Side-chain substitutions in a minibinder against a bacterial class I cytochrome c

The target was a class I cytochrome c from bacteria.

Target sequence: MKRSAVWLVPWLLVGLIVGCGPTETANPPSSTPSSNKPVVVNIAAGRALFQHVCAYCHGSQGQGGVRMGAPALWGPSGVIKGSSYDNQAALAGFIQQYMPLEAVNGVNPGSLTTSQANNVAAYILQQNK

Starting binder sequence: MIEELKEMVKKVRTKRQMRMLMWFLLMLMMQMPPNGQGSGEEKEFRRELEELFRQLRRMLQQQ

Every structure and every effect on binding described here was predicted by computation, and none was measured.

(1) Following p.Arg19Ile, p.Trp23Asn, p.Met32Leu and p.Pro34Asp, the target was predicted to be bound better than by the starting design. In binder helix 2, Arg19 had formed a salt bridge with target Glu102 but lay near the like charge of target Arg67. Ile19 avoided that repulsion and packed against target Met68, Leu101 and Glu102. Asn23 gave up the tryptophan's broad packing, including that on target Pro71 and Met99, yet kept its hydrogen bond to the target Met68 backbone. In the binder loop, the backbones of Leu32 and Asp34 both hydrogen-bonded to target Ser84. The four effects could not be separated, and all were carried into the new lead.

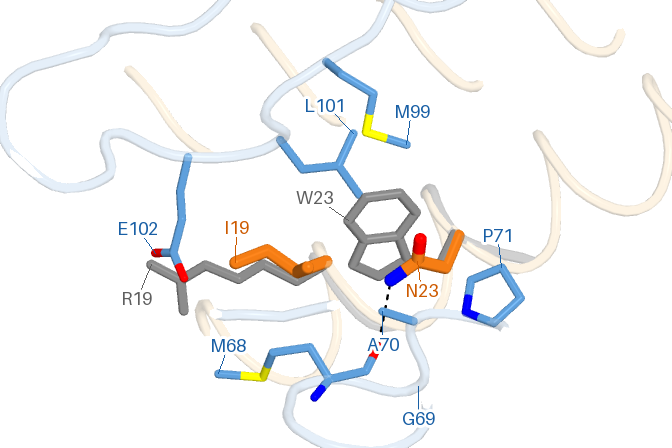
Close-up of p.Trp23Asn and p.Arg19Ile near target Met68, Pro71, Leu101 and Glu102, the old binder laid onto the new pose, with old side chains gray, new ones orange and target residues blue. Throughout, dashed lines are the polar contacts of just the one model drawn; the text follows the consensus of the predictions, so the two can differ.

(2) The predicted affinity of the variant with p.Met30Ala, p.Leu32Ile, p.Asp34Glu and p.Glu41Val probably sank below that of the current lead. The model could not place it reliably. Met30, in binder helix 2, had rested against target Val79, Ile80, Tyr85 and Phe94, and alanine may have been too small for that hydrophobic patch. However, both loop residues bonded to target Ser84 had also changed, as had the noncontacting Glu41. The lead was retained.

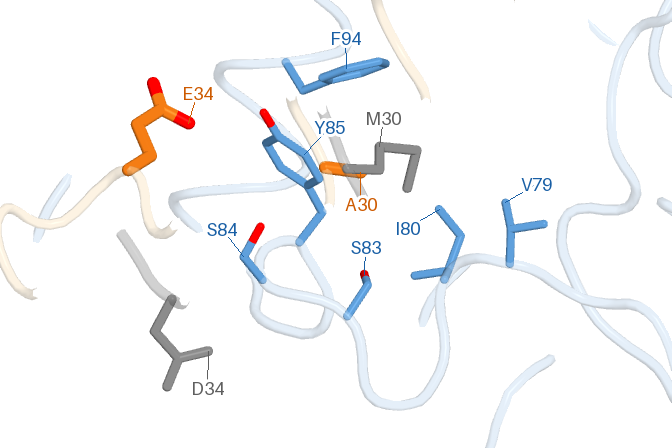
Close-up of p.Met30Ala and p.Asp34Glu with target Val79, Ile80, Ser84, Tyr85 and Phe94.

(3) With p.Glu4Lys and p.Phe53Leu in place, predicted binding stayed about level. Position 4, in binder helix 1, remained clear of the target. In helix 3, Phe53 had touched target Tyr98 and Leu101, whereas Leu53 reached only Tyr98. Binder Leu26 took up contact with target Leu101, perhaps compensating, while binder Glu50 lost its hydrogen bond to target Tyr98. An aromatic ring at position 53 appeared dispensable, but neither substitution was adopted.

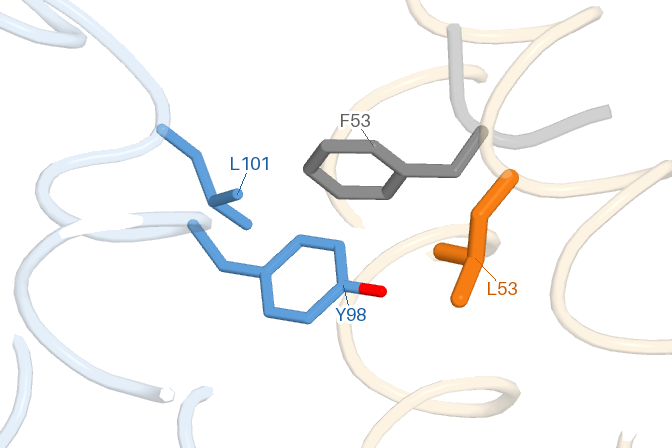
Close-up of p.Phe53Leu with target Tyr98 and Leu101.

(4) In the variant carrying p.Leu26Ile and p.Met30Tyr, modelled engagement with the target likely faded sharply. No dependable pose emerged. Leu26, in binder helix 2, had packed against the helical target residues Phe94 and Tyr98, one turn from binder Met30. Isoleucine branches closer to the backbone than leucine, and tyrosine is bulkier and more rigid than methionine, so either could have spoiled the fit against this aromatic surface. Both were discarded.

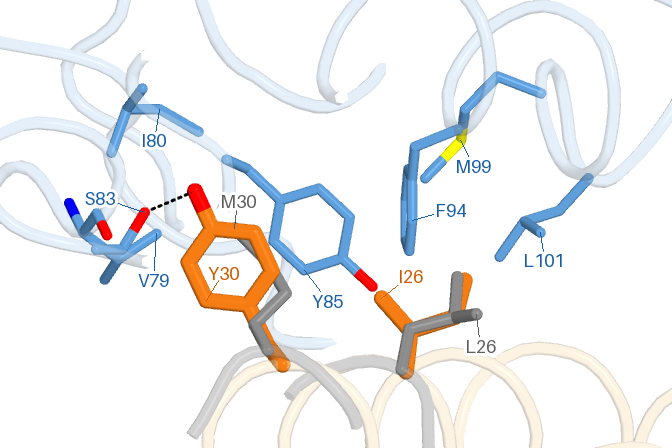
Close-up of p.Met30Tyr and p.Leu26Ile with target Val79, Tyr85, Phe94 and Leu101.

(5) Following p.Asn35Glu and p.Glu50Gln, the target was expected to be bound about as well as by the current lead. Binder loop position 35 had no persistent contact in either form. Glu50, in helix 3, had hydrogen-bonded to target Gln97 and Tyr98, whereas the neutral Gln50 only grazed Tyr98, and the binder shifted. Those bonds apparently added little, possibly because exposed polar groups can bond to water instead. The lead stayed unchanged.

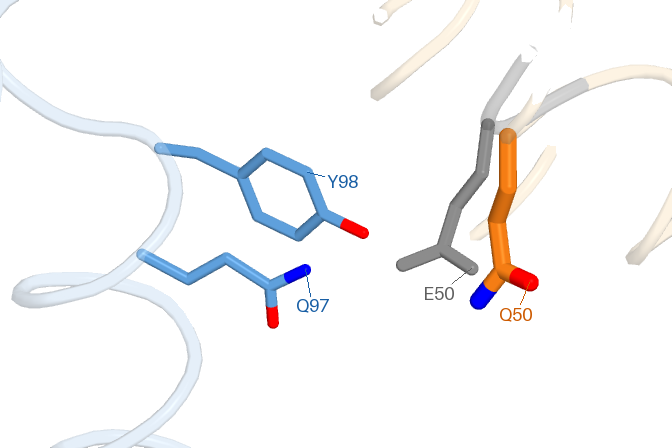
Close-up of p.Glu50Gln with target Gln97 and Tyr98.

(6) For the variant with p.Met30Lys and p.Glu41His, computed affinity probably fell far below that of the current lead. Its placement on the target was uncertain. Since Glu41, in binder helix 3, had made no lasting contact, position 30 was the likelier cause. Lysine resembles methionine in length, but would have brought a charge against target Val79, Ile80, Tyr85 and Phe94, where shedding its water would be costly. The pair was dropped.

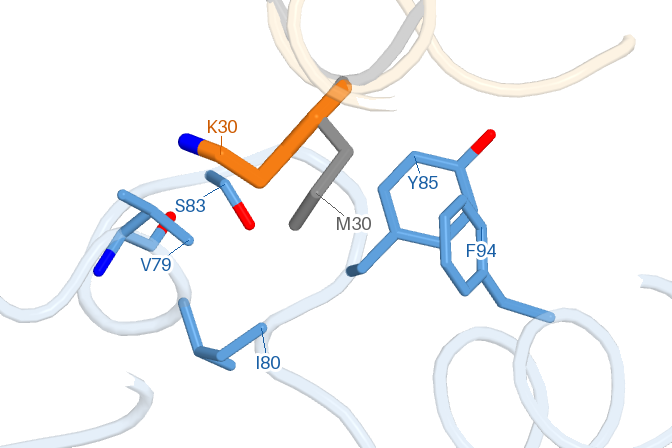
Close-up of p.Met30Lys with target Val79, Ile80, Tyr85 and Phe94, the variant laid onto the earlier design's pose.

(7) With p.Arg16Gln and p.Ile19Thr in place, predicted binding fell. In binder helix 2, Gln16 lost the arginine's packing on target Met68, and Thr19 kept Met68 but no longer reached target Leu101 or Glu102. The binder moved, and although its Asn23 gained a hydrogen bond to the target Gly69 backbone, its Met22 left target Leu101 and its Met27 left target Pro71. The shorter side chains probably offered too little nonpolar surface, and neither was kept.

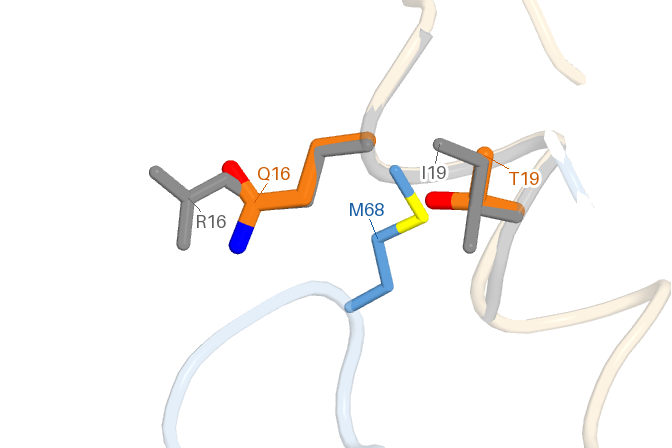
Close-up of p.Ile19Thr and p.Arg16Gln with target Met68, the old binder laid onto the new pose.

(8) The variant bearing p.Met30Ile and p.Gly36Glu likely engaged the target more strongly in the model. Ile30 retained target Tyr85 and Phe94 but lost the methionine's reach to target Val79 and Ile80, while binder loop position 36 stayed out of contact. The contacts alone did not explain the gain. Isoleucine may have preserved the hydrophobic core of this patch with less flexibility to lose on binding, or Glu36 may have acted indirectly. This variant became the current lead.

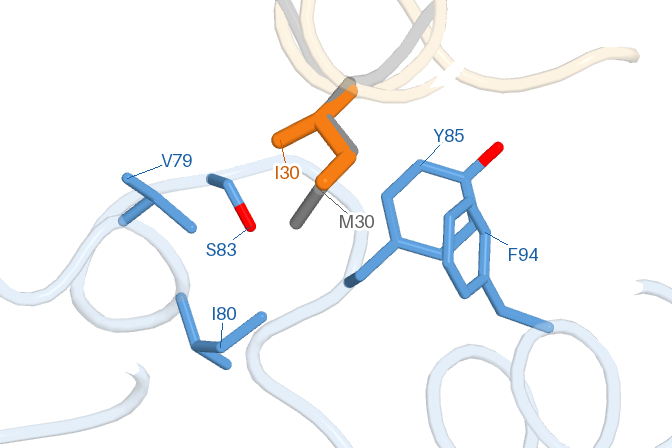
Close-up of p.Met30Ile with target Val79, Ile80, Tyr85 and Phe94.

(9) Following p.Met20Glu and p.Met27Val, the target was predicted to be bound better than by the current lead. Both helix 2 positions kept their partners, with Glu20 against target Met68 and Val27 against target Pro71. Elsewhere, binder Asn23 gained packing on target Gly69, and binder Ile30 reached target Val79. Replacing the long methionines perhaps let the helix settle more snugly against these target loops. Both substitutions were carried forward.

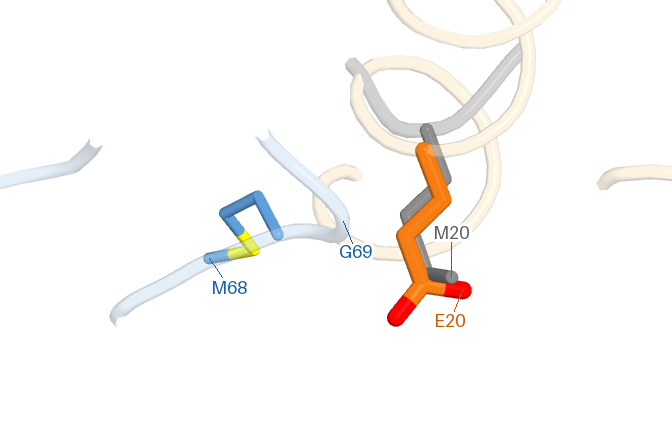
Close-up of p.Met20Glu with target Met68 and Gly69.

(10) The expected affinity of the variant with p.Val27Gln and p.Met29Thr probably sank well below that of the current lead. Gln27 still packed on target Pro71 and even added a hydrogen bond to the target Gly69 backbone. Also in helix 2, Met29 had brushed target Tyr85 and Tyr98, and Thr29 brushed only Tyr85. These modest changes did not account for so large a loss, although desolvating the amide or threonine's poor helix propensity could have contributed. The lead was retained.

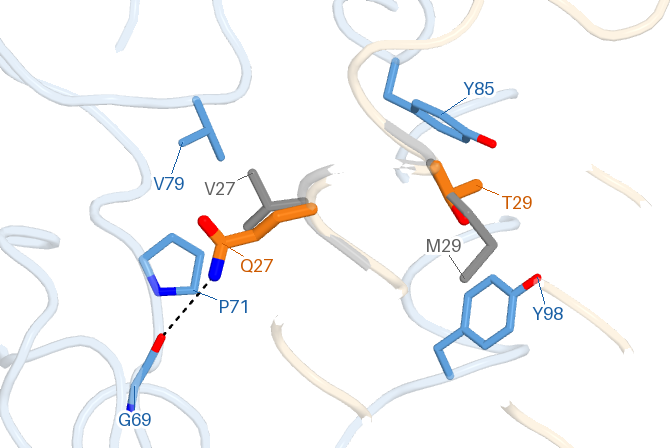
Close-up of p.Val27Gln and p.Met29Thr with target Gly69, Pro71, Tyr85 and Tyr98.

(11) With p.Arg57Ser and p.Leu60Asn in place, computed binding fell steeply. Arg57, in binder helix 3, had hydrogen-bonded to the backbone of target Tyr98, which the short serine did not reach. Position 60 touched target Leu101 only lightly, before and after, and binder Leu26 gained packing on that residue. The lost arginine bond was the most evident explanation, though asparagine might also have weakened the helix. Neither substitution was kept.

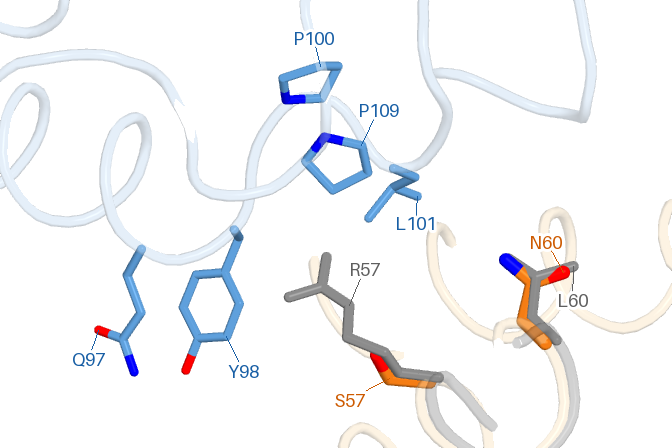
Close-up of p.Arg57Ser and p.Leu60Asn with target Gln97, Tyr98 and Leu101.

(12) For the variant with p.Met22Phe and p.Pro33Tyr, predicted engagement likely weakened greatly. Phe22, in binder helix 2, packed on target Leu101 as methionine had, and Tyr33, in the loop, made fuller contact with target Ser84 than proline. However, the binder shifted, its Leu26 losing target Tyr98 and its Ile30 losing target Val79 and Phe94. One or both rings may have levered the helix away from its central contacts. The variant was set aside.

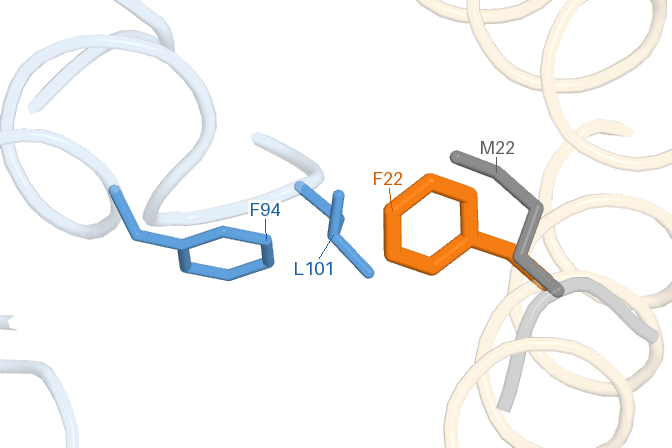
Close-up of p.Met22Phe with target Phe94 and Leu101, the old binder laid onto the new pose.

(13) Following p.Leu32Asn and p.Pro33Tyr, the target was expected to be bound less well than by the current lead. Tyr33 packed against target Ser84 and Tyr85, but the backbone hydrogen bonds from binder positions 32 and 34 to target Ser84 disappeared. Binder Arg46 also lost its hydrogen bond to target Tyr85, and binder Ile30 left target Val79. The leucine and the rigid proline may have held the loop in a suitable shape. Both remained in the lead.

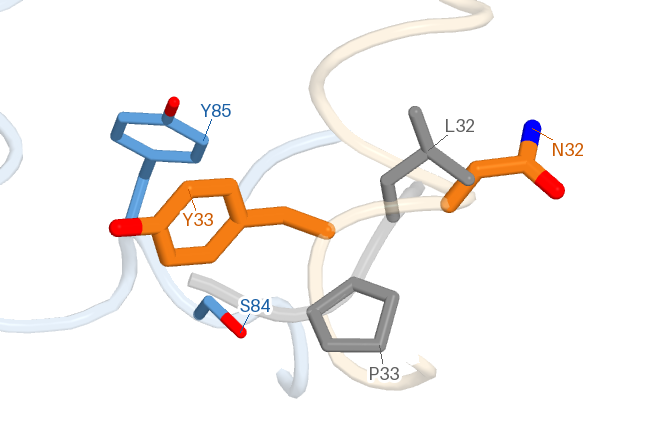
Close-up of p.Pro33Tyr and p.Leu32Asn with target Ser84 and Tyr85.

(14) The modelled affinity of the variant with p.Met29Trp and p.Asp34Phe probably dropped below that of the current lead. Where methionine had made only glancing contact, Trp29 hydrogen-bonded to target Tyr85 and packed on it and on target Phe94. Phe34 exchanged a backbone hydrogen bond to target Ser84 for packing. Meanwhile, binder Leu32 lost its own bond to target Ser84, and binder Ile30 lost target Val79. The large rings apparently made their contacts at their neighbors' expense, and were not adopted.

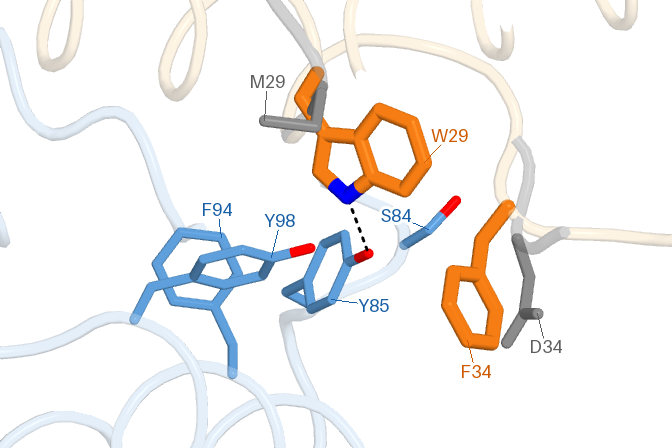
Close-up of p.Met29Trp and p.Asp34Phe with target Ser84, Tyr85 and Phe94.

(15) With p.Met29Ile and p.Asn35Glu in place, predicted binding rose. Ile29 skimmed target Tyr85 and Tyr98 much as methionine had, Glu35 stayed out of contact, and binder Asp34 lost its backbone bond to target Ser84, so the contacts offered no clear explanation. Because p.Asn35Glu had brought no net gain alongside p.Glu50Gln in variant 5, the compact, nonpolar isoleucine was the more plausible contributor, though it was not tested alone. Both entered the lead.

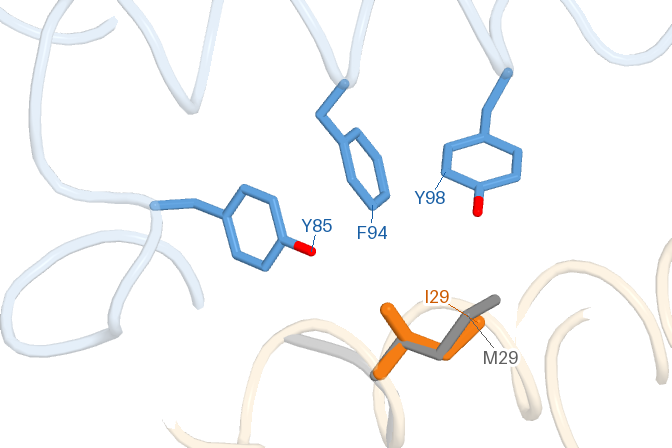
Close-up of p.Met29Ile with target Tyr85, Phe94 and Tyr98, the old binder laid onto the new pose.

(16) In the variant combining p.Gly38Ala and p.Phe53Met, computed engagement with the target likely intensified. Met53 kept target Tyr98 and relinquished target Leu101, which binder Leu26 then contacted, as in variant 3. Binder Asn23 also gained packing on target Ala70. The flexible methionine may have allowed helix 2 a closer fit, while Ala38, which lay away from the target, may have stiffened the binder loop. This variant became the current lead.

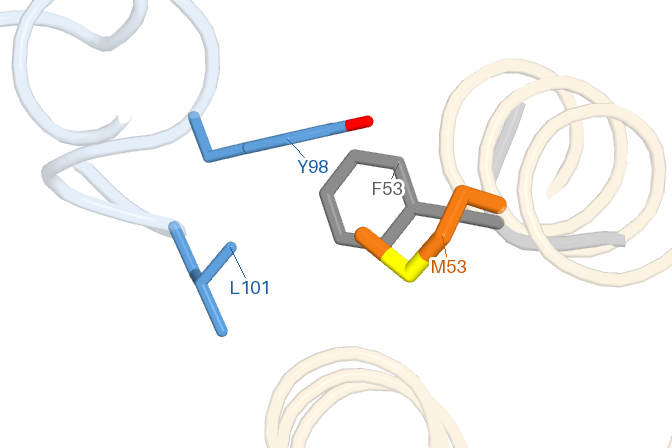
Close-up of p.Phe53Met with target Tyr98 and Leu101.

(17) Following p.Leu26Tyr and p.Ile29Phe, the target was predicted to be bound far less well than by the current lead. Tyr26 added target Met99 to the leucine's partners, Phe94, Tyr98 and Leu101. Phe29 added target Phe94 to Tyr85, and binder Val27 reached target Val79. The wider contacts did not explain the loss, but the binder's position changed, suggesting that the rings crowded a surface already lined with aromatic side chains. Both substitutions were discarded.

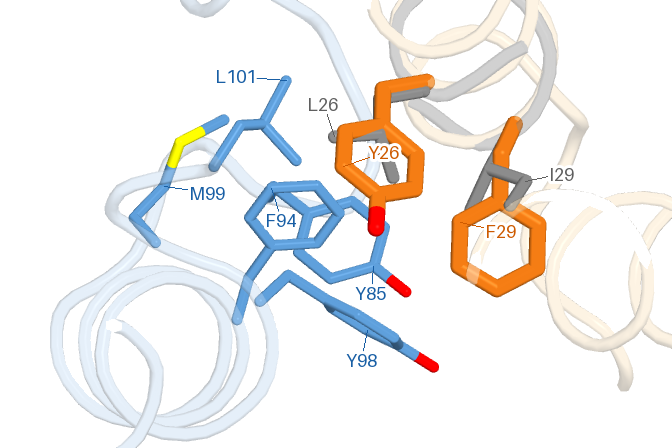
Close-up of p.Leu26Tyr and p.Ile29Phe with target Tyr85, Phe94, Tyr98, Met99 and Leu101.

(18) For the variant with p.Pro33Ile and p.Arg57Ser, expected affinity probably sank far below that of the current lead. Ile33, like proline, only grazed target Ser84. Arg57 had by then been hydrogen-bonding to the target Gln97 backbone and lying against target Tyr98. Ser57 did neither, and the binder shifted. The parallel with variant 11 implicated the arginine, although every replacement of Pro33 had also accompanied a loss. The lead was retained.

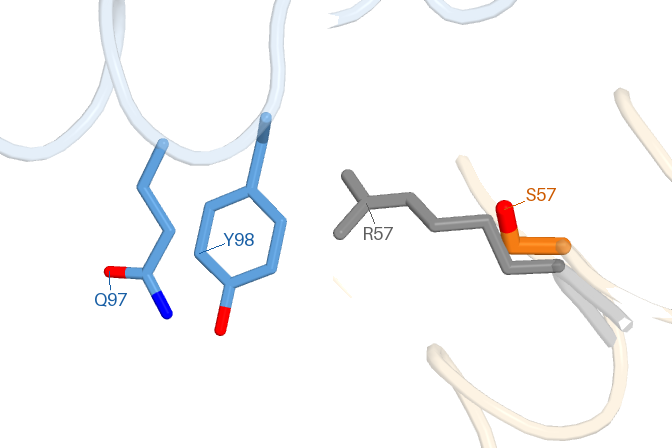
Close-up of p.Arg57Ser with target Gln97 and Tyr98.

(19) With p.Met53Leu and p.Leu60Met in place, modelled binding fell. In binder helix 3, Leu53 still packed on target Tyr98 and Met60 remained at the fringe of target Leu101, but the binder sat differently. These contacts left the decline unexplained. Leucine had been tolerated in place of Phe53 in variant 3, so it may simply have fitted less well than methionine, or Met60 may have been responsible. Neither was adopted.

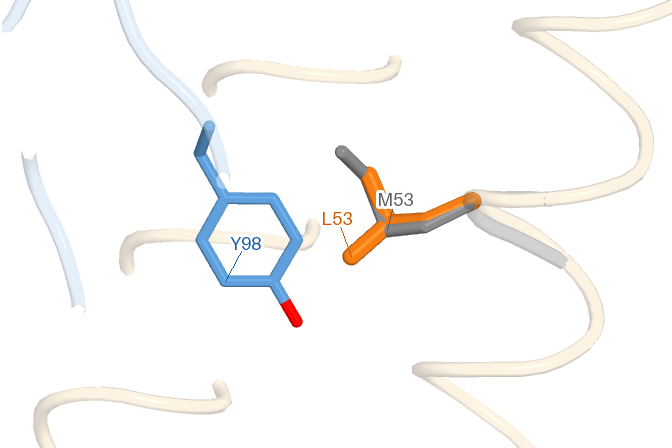
Close-up of p.Met53Leu with target Tyr98, the old binder laid onto the new pose.

The best design overall was variant 16, which accumulated the substitutions of variants 1, 8, 9, 15 and 16. It was predicted to bind far better than the starting design, and its interface was modelled with confidence.

Final binder sequence: MIEELKEMVKKVRTKRQMIELMNFLLVLIIQLPDEEQASGEEKEFRRELEELMRQLRRMLQQQ

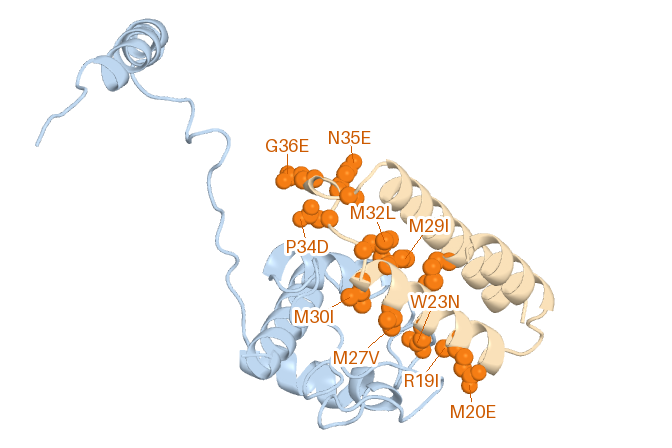
The whole final complex, with the target pale blue, the binder pale orange and the side chains that differ from the start shown as orange spheres.

For this target, the predictions favored a helix bearing aliphatic side chains of moderate size, with the caveat that no substitution was tested alone. Binder Leu26, Ile29 and Ile30 met the aromatic surface of target Tyr85, Phe94 and Tyr98, while binder Ile19, Met22 and Leu26 gathered around target Leu101. Along the target loop from Met68 to Pro71, the preferred binder residues were Arg16 and Glu20 packing on Met68, Asn23 hydrogen-bonding to its backbone, and a small Val27 against Pro71. In helix 3, the predictions favored a flexible Met53 against target Tyr98 and a long Arg57 able to reach the target backbone, with Arg46 bonding to target Tyr85. The binder loop fared best with Leu32, whose backbone bonded to target Ser84, followed by Pro33.

The predictions disfavored variants with aromatic rings at binder positions 22, 26, 29, 30, 33 or 34, a very small or charged residue at 30, polar replacements at 19, 27 or 29, or serine at 57. Added contacts were a poor guide to predicted affinity, which was highest when compact side chains left the central packing and the bonds to the target backbone intact.